# Side-chain edits in a minibinder against Rho GTPase-activating protein 15

The site on the Rho-GAP domain of bovine Rho GTPase-activating protein 15 posed a mixed chemical problem: exposed hydrophobic side chains lay beside basic residues and polar loops, which are costly to bury without partners.

Target sequence: SHLHTLCEREKSTVPRFVKQCIEAVEKRGLDVDGIYRVSGNLATIQKLRFIVNQEEKLNLDDSQWEDIHVVTGALKMFFRDLPEPLFPYSFFEQFVEAIKKQDNNTRIEAIKSLVQKLPPPNRDTMKVLFGHLTKIVARASKNLMSTHSLGIVFGPTLLRAEDESGNMAVHMVYQNQIAELMLSAYDQIF

Starting 87-residue minibinder: SLEEALKEFSGASKEEMKRLVSILLEIERILEENDDGFFDEDEEYRRMFEQGREEFRAIIEDYAKRKADEYGDFDSLDEFIDWFEKN

Co-folded model of the target and the binder:
């Protein structure tokens, strides 16, 4: 389902699954080495993906989900499975234009302005997700995940160009930079 | 295309190129740590990083060749990257 359709059914601007994953990771994953970078067992991730796609009841405290890398893997897959990415296609070039600005304060102001123009499901889900990721960065001495590392993991997960004919490296540079700035300037953007 | 990417970064500063090296090294770490395809989240995600790795390496190699008068020659791209990261 598209993000807005799912959120309408749930009567919320943030998907329940996103909130559940974040809660689980904040309970038991903040100090885990390589959190979000390390992959969990694919078969178990696909099982969780199926439950989520069927909109079945889910308890991430159940022992079958004890491997936190399954939870983070399924969350990343949730975002990649969206028919339109969290950063909508129509905004992609505007975010790229914003991140290319030479002055850091100008970049932050442009990104903030774009975030404010997003549909509420996209904006609110970004706020919750990036807010969570700042807590991961706060524990980097234990989990070894920096804004740089999370930017590389989440950049291409959250931003995709609609036209796949472009150069992958060029897109990744900007995707990574956008995600990094959203993390490093979280309080200024949200 | 790779040629469009080389053009995009042909005027890159040293600082910009250090960013590209940093991205490449993290991509290579991700690919190595998840080399067992059995634990990959998504084959498309893996393929995207593999393509990115190839393209970043080509861009950095082009830079190293253009800067050979300034930085000297290196026996391999990996030797350049190791030196460049530290200097």
């Amino acid at each position: 389902s598209h993000l807005h359709t799912l959120c309408e059914r749930e009567k919320s601007t943030v998907p329940r699954f996103v909130k559940q994953c974040i809660e689980a990771v904040e309970k038991r994953g903040l100090d885990v080495d390589g959190i979000y970078r390390v992959s969990g067992n694919l078969a178990t991730i696909q099982k969780l993906r199926f439950i989520v796609n069927q909109e079945e009841k889910l308890n991430l405290d159940d022992s079958q989900w004890e491997d936190i890398h399954v939870v983070t893997g399924a969350l990343k897959m949730f975002f990649r499975d969206l028919p339109e990415p969290l950063f909508p296609y129509s905004f992609f070039e505007q975010f790229v234009e914003a991140i290319k600005k030479q002055d850091n304060n100008t970049r932050i102001e442009a990104i903030k302005s774009l975030v404010q123009k997003l549909p509420p499901p996209n904006r609110d889900t970004m706020k919750v997700l990036f807010g969570h990721l700042t807590k991961i960065v706060a524990r980097a001495s234990k989990n070894l995940m920096s804004t740089h590392s999370l930017g590389i993991v989440f950049g291409p997960t959250l931003l995709r160009a609609e036209d796949e004919s472009g150069n992958m490296a060029v897109h990744m540079v900007y995707q990574n930079q956008i995600a990094e700035l959203m993390l490093s300037a979280y309080d200024q953007i949200f | 295309s790779l040629e469009e990417a080389l053009k995009e970064f042909s005027g890159a500063s040293k600082e910009e190129m250090k960013r590209l090296v940093s991205i490449l090294l993290e991509i290579e770490r991700i690919l190595e740590e998840n080399d067992d395809g059995f634990f990959d989240e998504d084959e498309e995600y893996r393929r995207m990083f593999e393509q990115g790795r190839e393209e970043f390496r080509a861009i950095i190699e082009d830079y190293a060749k253009r800067k050979a008068d300034e930085y000297g020659d290196f026996d391999s791209l990996d030797e350049f990257i190791d030196w460049f990261e530290k200097n």

All structures and outcomes came from computational prediction and assessment of the interface, not from measurement. Each mutant was made from the parent sequence, the best design at that point. Edited residues are always the binder's, and their contact partners the target's.

## F39A, D40Q and F49Y

In the binder's central loop, F39 rested against target N41 and D40 grazed S39 and L42, while F49 in helix 3 contacted M172. The edits slightly improved predicted engagement and were carried forward. A39 and Q40 made only glancing contacts, whereas Y49 kept M172 and hydrogen-bonded to the I152 backbone. Its hydroxyl may have helped, although no edit was isolated.

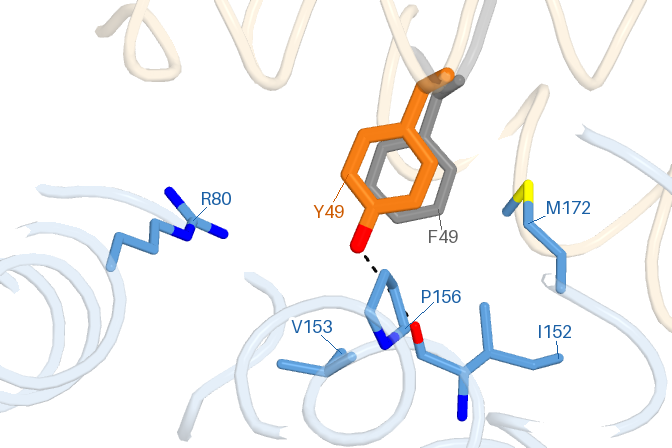
F49Y near target I152 and M172, with the old side chain gray, the new orange and target residues blue. Throughout, dashed lines are the polar contacts of just the one model drawn; some don't hold up in repeat predictions, and the text doesn't count them.

## F9Y, Y45E and K67H

F9 in helix 1 covered target V170 and V173. In helix 3, Y45 contacted R80, P156 and T157, and K67 had no steady partner. Following the edits, predicted binding was essentially unaltered, and the parent sequence stood. Y9 made little contact, but E45 formed salt bridges with K76 and R80, plausibly offsetting lost packing.

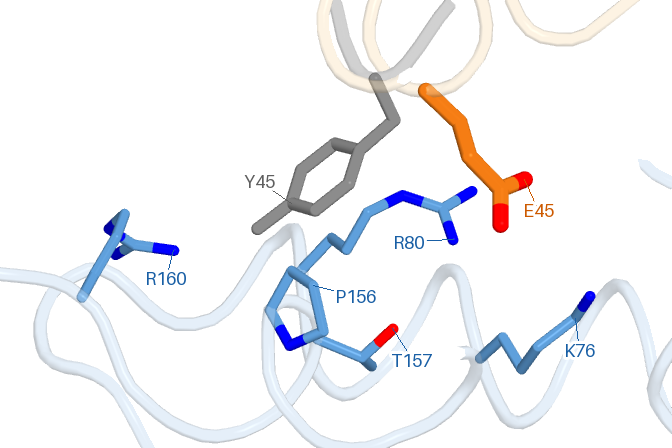
Y45E near target K76, R80 and P156.

## F9L, I23F and D42Y

F9 lay against target V170 and V173, I23 in helix 2 against I152 and V173, and loop residue D42 against M77. Carrying these edits, the binder formed a far weaker predicted interaction. L9 lost steady contact, F23 met I152, M172 and N176, and Y42 spread across L42, M77 and R80. Binder L20 also left V173, suggesting that uncovering this hydrophobic residue was costly.

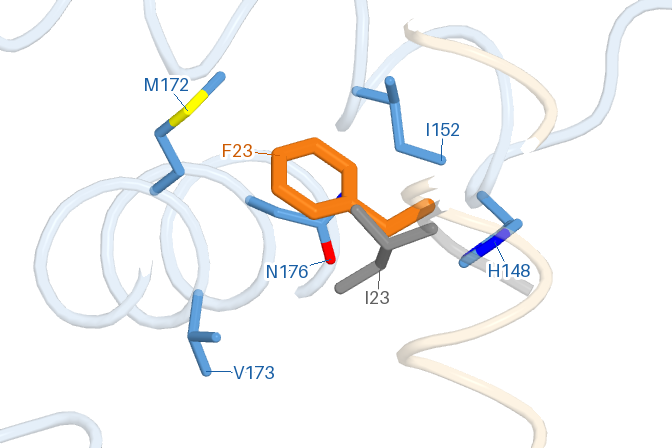
I23F near target I152, M172, V173 and N176.

## F9L, I30F and E55F

F9 covered target V170 and V173, and I30 in helix 2 leaned on R37. E55 in helix 3 hydrogen-bonded to N167 and the M168 and A169 backbones. The computed verdict was greatly reduced binding. L9 kept only V170, F30 scarcely reached R37, and F55 offered packing alone. Removing a carboxylate suited to backbone amides probably contributed, although F9L, shared with the preceding mutant, was also suspect.

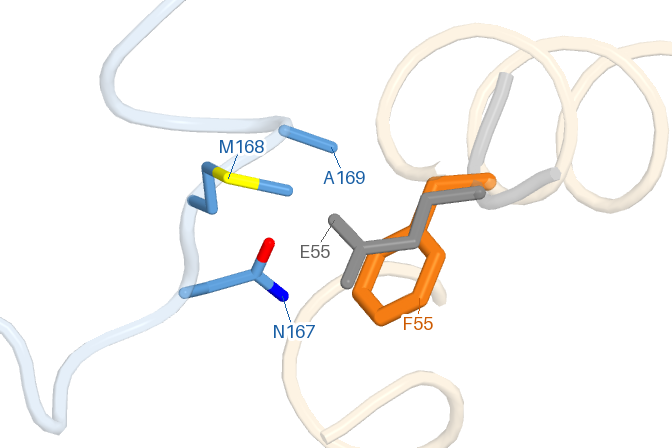
E55F near target N167, M168 and A169.

## L20I, N34S and E41F

L20 in helix 2 touched target V173. In the loop, N34 hydrogen-bonded to the R37 and S39 backbones, and E41 paired with K76 and R80. With the edits in place, predicted binding fell. I20 and S34 barely reached their partners, and F41 lay against target R49. Serine was probably too short to replace asparagine, though the other losses may also have mattered.

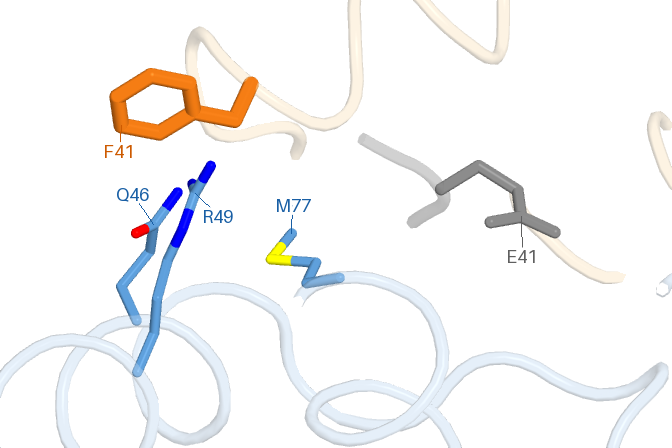
E41F near target Q46, R49 and M77, with the old binder overlaid on the new pose.

## R19I, Y49F and A68V

R19 in helix 2 touched target Q177, Y49 engaged I152 and M172, and A68 in helix 3 had no steady partner. Predicted engagement remained comparable, so the parent sequence was retained. I19 only grazed Q177, while F49 lost the I152 hydrogen bond but contacted P156 and M172. The hydroxyl therefore appeared dispensable.

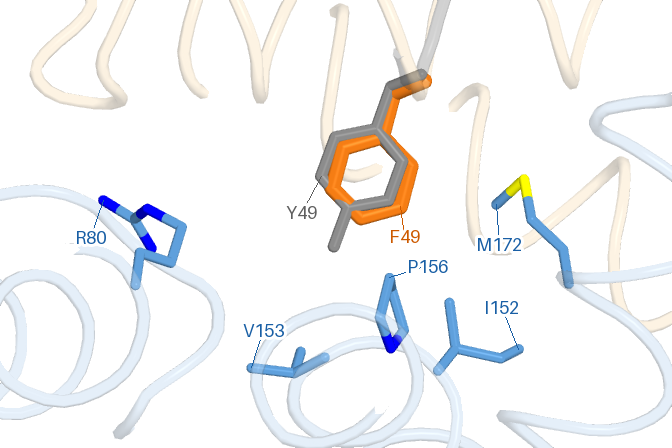
Y49F near target I152, P156 and M172.

## R19I, E33D and Q40D

R19 touched target Q177, E33 in helix 2 paired with R37, and Q40 skimmed S39, G40 and L42. Following the edits, modelled binding was reduced. D33 kept the salt bridge and added V38, I19 and D40 made little contact, and helix 1 lost several interactions. Since R19I had been tolerated before, the aspartates were likelier causes, but their own contacts did not explain the decline.

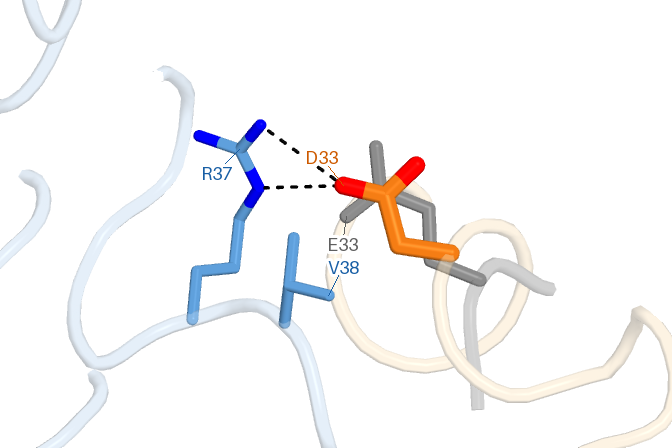
E33D near target R37 and V38.

## K7E, E8L and F9Y

In helix 1, K7 had no steady partner, E8 touched target V170 and hydrogen-bonded to Y174, and F9 covered V170 and V173. The mutant formed a slightly stronger predicted interaction and became the parent sequence. E7 stayed free, L8 kept only V170, and Y9 brushed both valines. Leucine suits a nonpolar neighbour, but no new contact accounted for the gain.

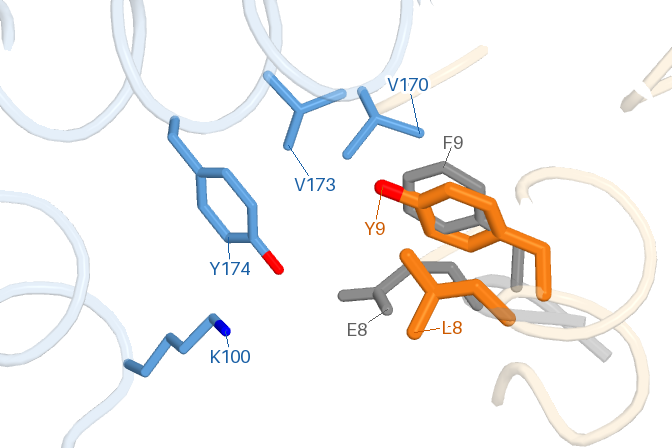
E8L and F9Y near target V170, V173 and Y174.

## L8K, Y45E and R47K

L8 rested on target V170 and Y45 on R80, while R47 in helix 3 lacked a steady partner. The computed verdict was roughly unchanged binding, and the edits were set aside. K8 added a hydrogen bond to Y174, E45 formed a salt bridge with R80, and K47 stayed free. The cost of desolvating charges may have cancelled these gains.

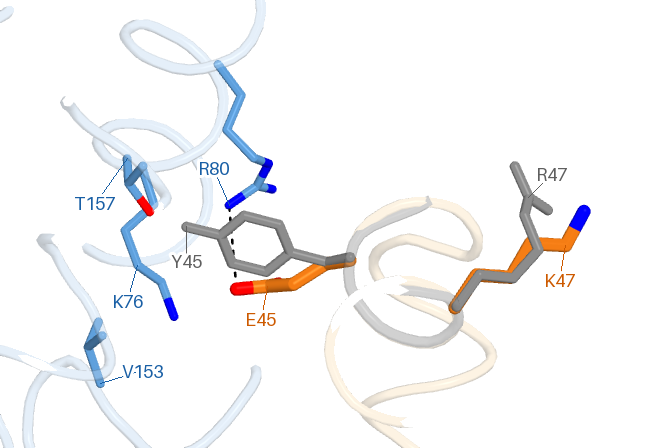
Y45E and R47K with target K76, R80 and T157.

## L8K, R19Y, L25V and F38D

L8 touched target V170, and R19 met Q177 and paired with E180. L25 in helix 2 had no steady partner, and loop residue F38 skimmed G40, N41 and L42. With the edits in place, predicted binding rose slightly, and all were kept. K8 reached Y174, Y19 lay across H148 and Q177 while hydrogen-bonding to E180, and D38 made a backbone-to-backbone bond with N41. Any of these could have helped.

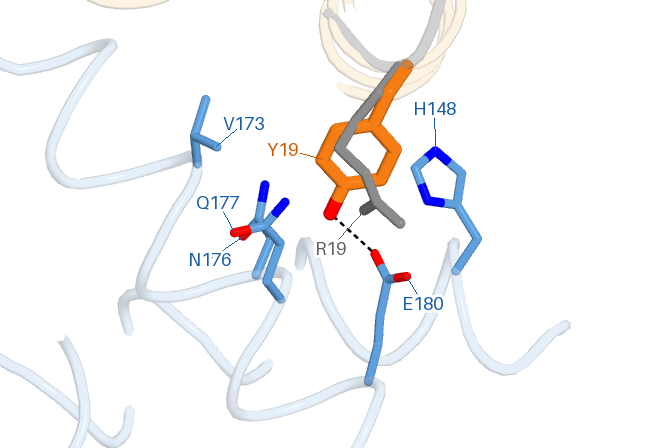
R19Y near target H148, Q177 and E180.

## E41L, Y45E and E79D

E41 bonded to target S39 and R80, Y45 contacted R80, P156 and T157, and E79 in helix 4 had no steady partner. The edits slightly improved predicted engagement and entered the parent sequence. L41 grazed S39 and L42, while E45 bridged K76 and R80. Because earlier Y45E mutants retaining E41 were neutral, relocating the charge perhaps suited this basic patch better than adding another.

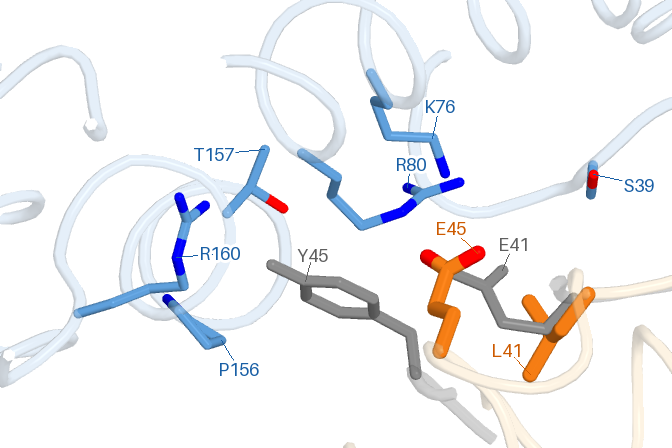
Y45E and E41L near target S39, K76 and R80.

## G37S, E45Y and M48L

Loop residue G37 bonded through its backbone to target N41, E45 paired with K76 and R80, and M48 in helix 3 touched P156 and M168. Following the edits, predicted binding was essentially unaltered, and the parent sequence stood. S37 and L48 preserved their contacts. Y45 lay against K76 and R80 and hydrogen-bonded to T157, apparently compensating for the lost salt bridges.

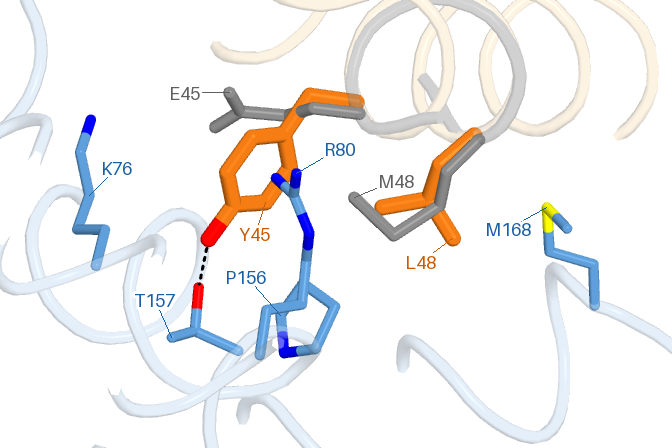
E45Y and M48L near target K76, R80, P156 and M168.

## I30V, N34Y and M48V

I30 leaned on target R37, N34 bonded to the R37 and S39 backbones, and M48 touched P156 and M168. Carrying the edits, the binder formed a weaker predicted interaction. V30 kept its contact, Y34 exchanged the hydrogen bonds for packing against V38, and V48 barely reached its partners. Binder E33 also lost its salt bridge. Both lost polar anchoring and shorter reach were plausible causes.

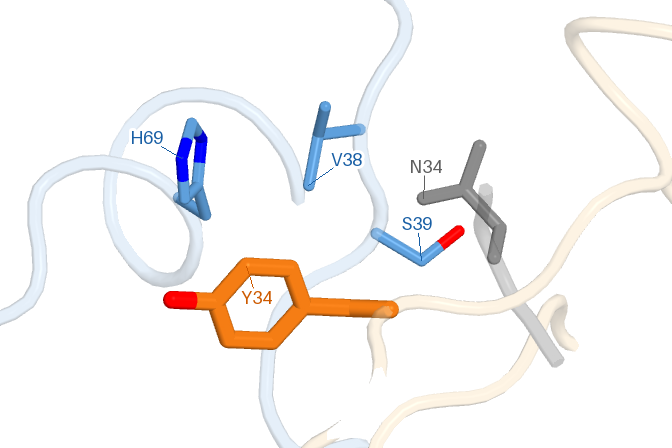
N34Y near target V38, S39 and H69, with the old binder overlaid on the new pose.

## N34F, D42W and Y49W

N34 held the target's R37 and S39 backbones, D42 paired with R80, and Y49 hydrogen-bonded to I152. The computed verdict was reduced binding. All these polar links disappeared, although W42 still touched L42 and M77, and W49 contacted I152, P156 and M172. Aromatic bulk seemed a poor substitute for them.

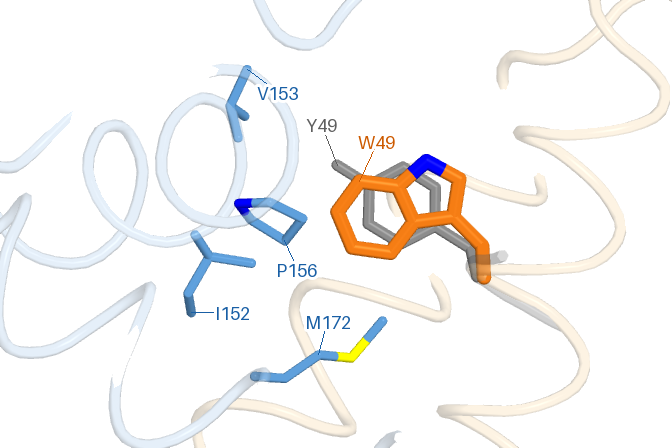
Y49W near target I152, P156 and M172.

## The accumulated edits

The best design combined K7E, E8K, F9Y, R19Y, L25V, F38D, F39A, D40Q, E41L, Y45E, F49Y and E79D. Its interface was confidently modelled, and its slight gains added up to far better predicted binding than at the start.

Final sequence: SLEEALEKYSGASKEEMKYLVSILVEIERILEENDDGDAQLDEEERRMYEQGREEFRAIIEDYAKRKADEYGDFDSLDDFIDWFEKN

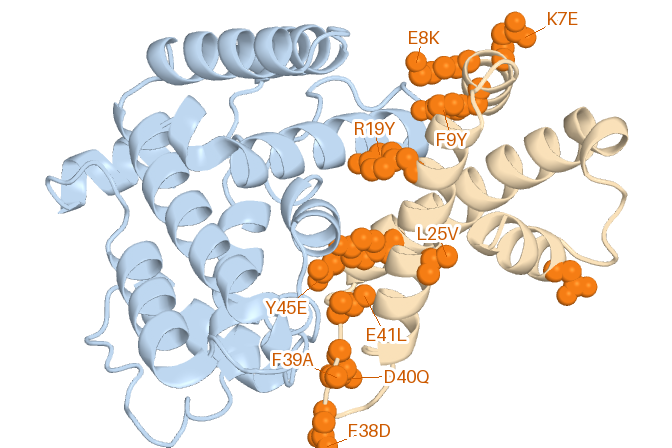
The final complex, with the target pale blue, the binder pale orange and changed side chains as orange spheres.

Because edits came in groups, individual preferences remained inferences. The predictions favored a hydrophobic centre, with binder L20, I23, I27, Y49 and F56 covering target I152, M172 and V173, and methionine or leucine at binder position 48. Around it, they favored polar anchors: N34 and E55 for target backbone, E33 for R37, Y19 for E180, and D42 and E45 for the K76 and R80 patch. Binder position 45 also accepted tyrosine, and positions 9 and 49 either phenylalanine or tyrosine. The predictions disfavored mutants that replaced N34, put leucine at position 9 or valine at 48, or placed bulky aromatics at 23, 30, 41, 42 or 55.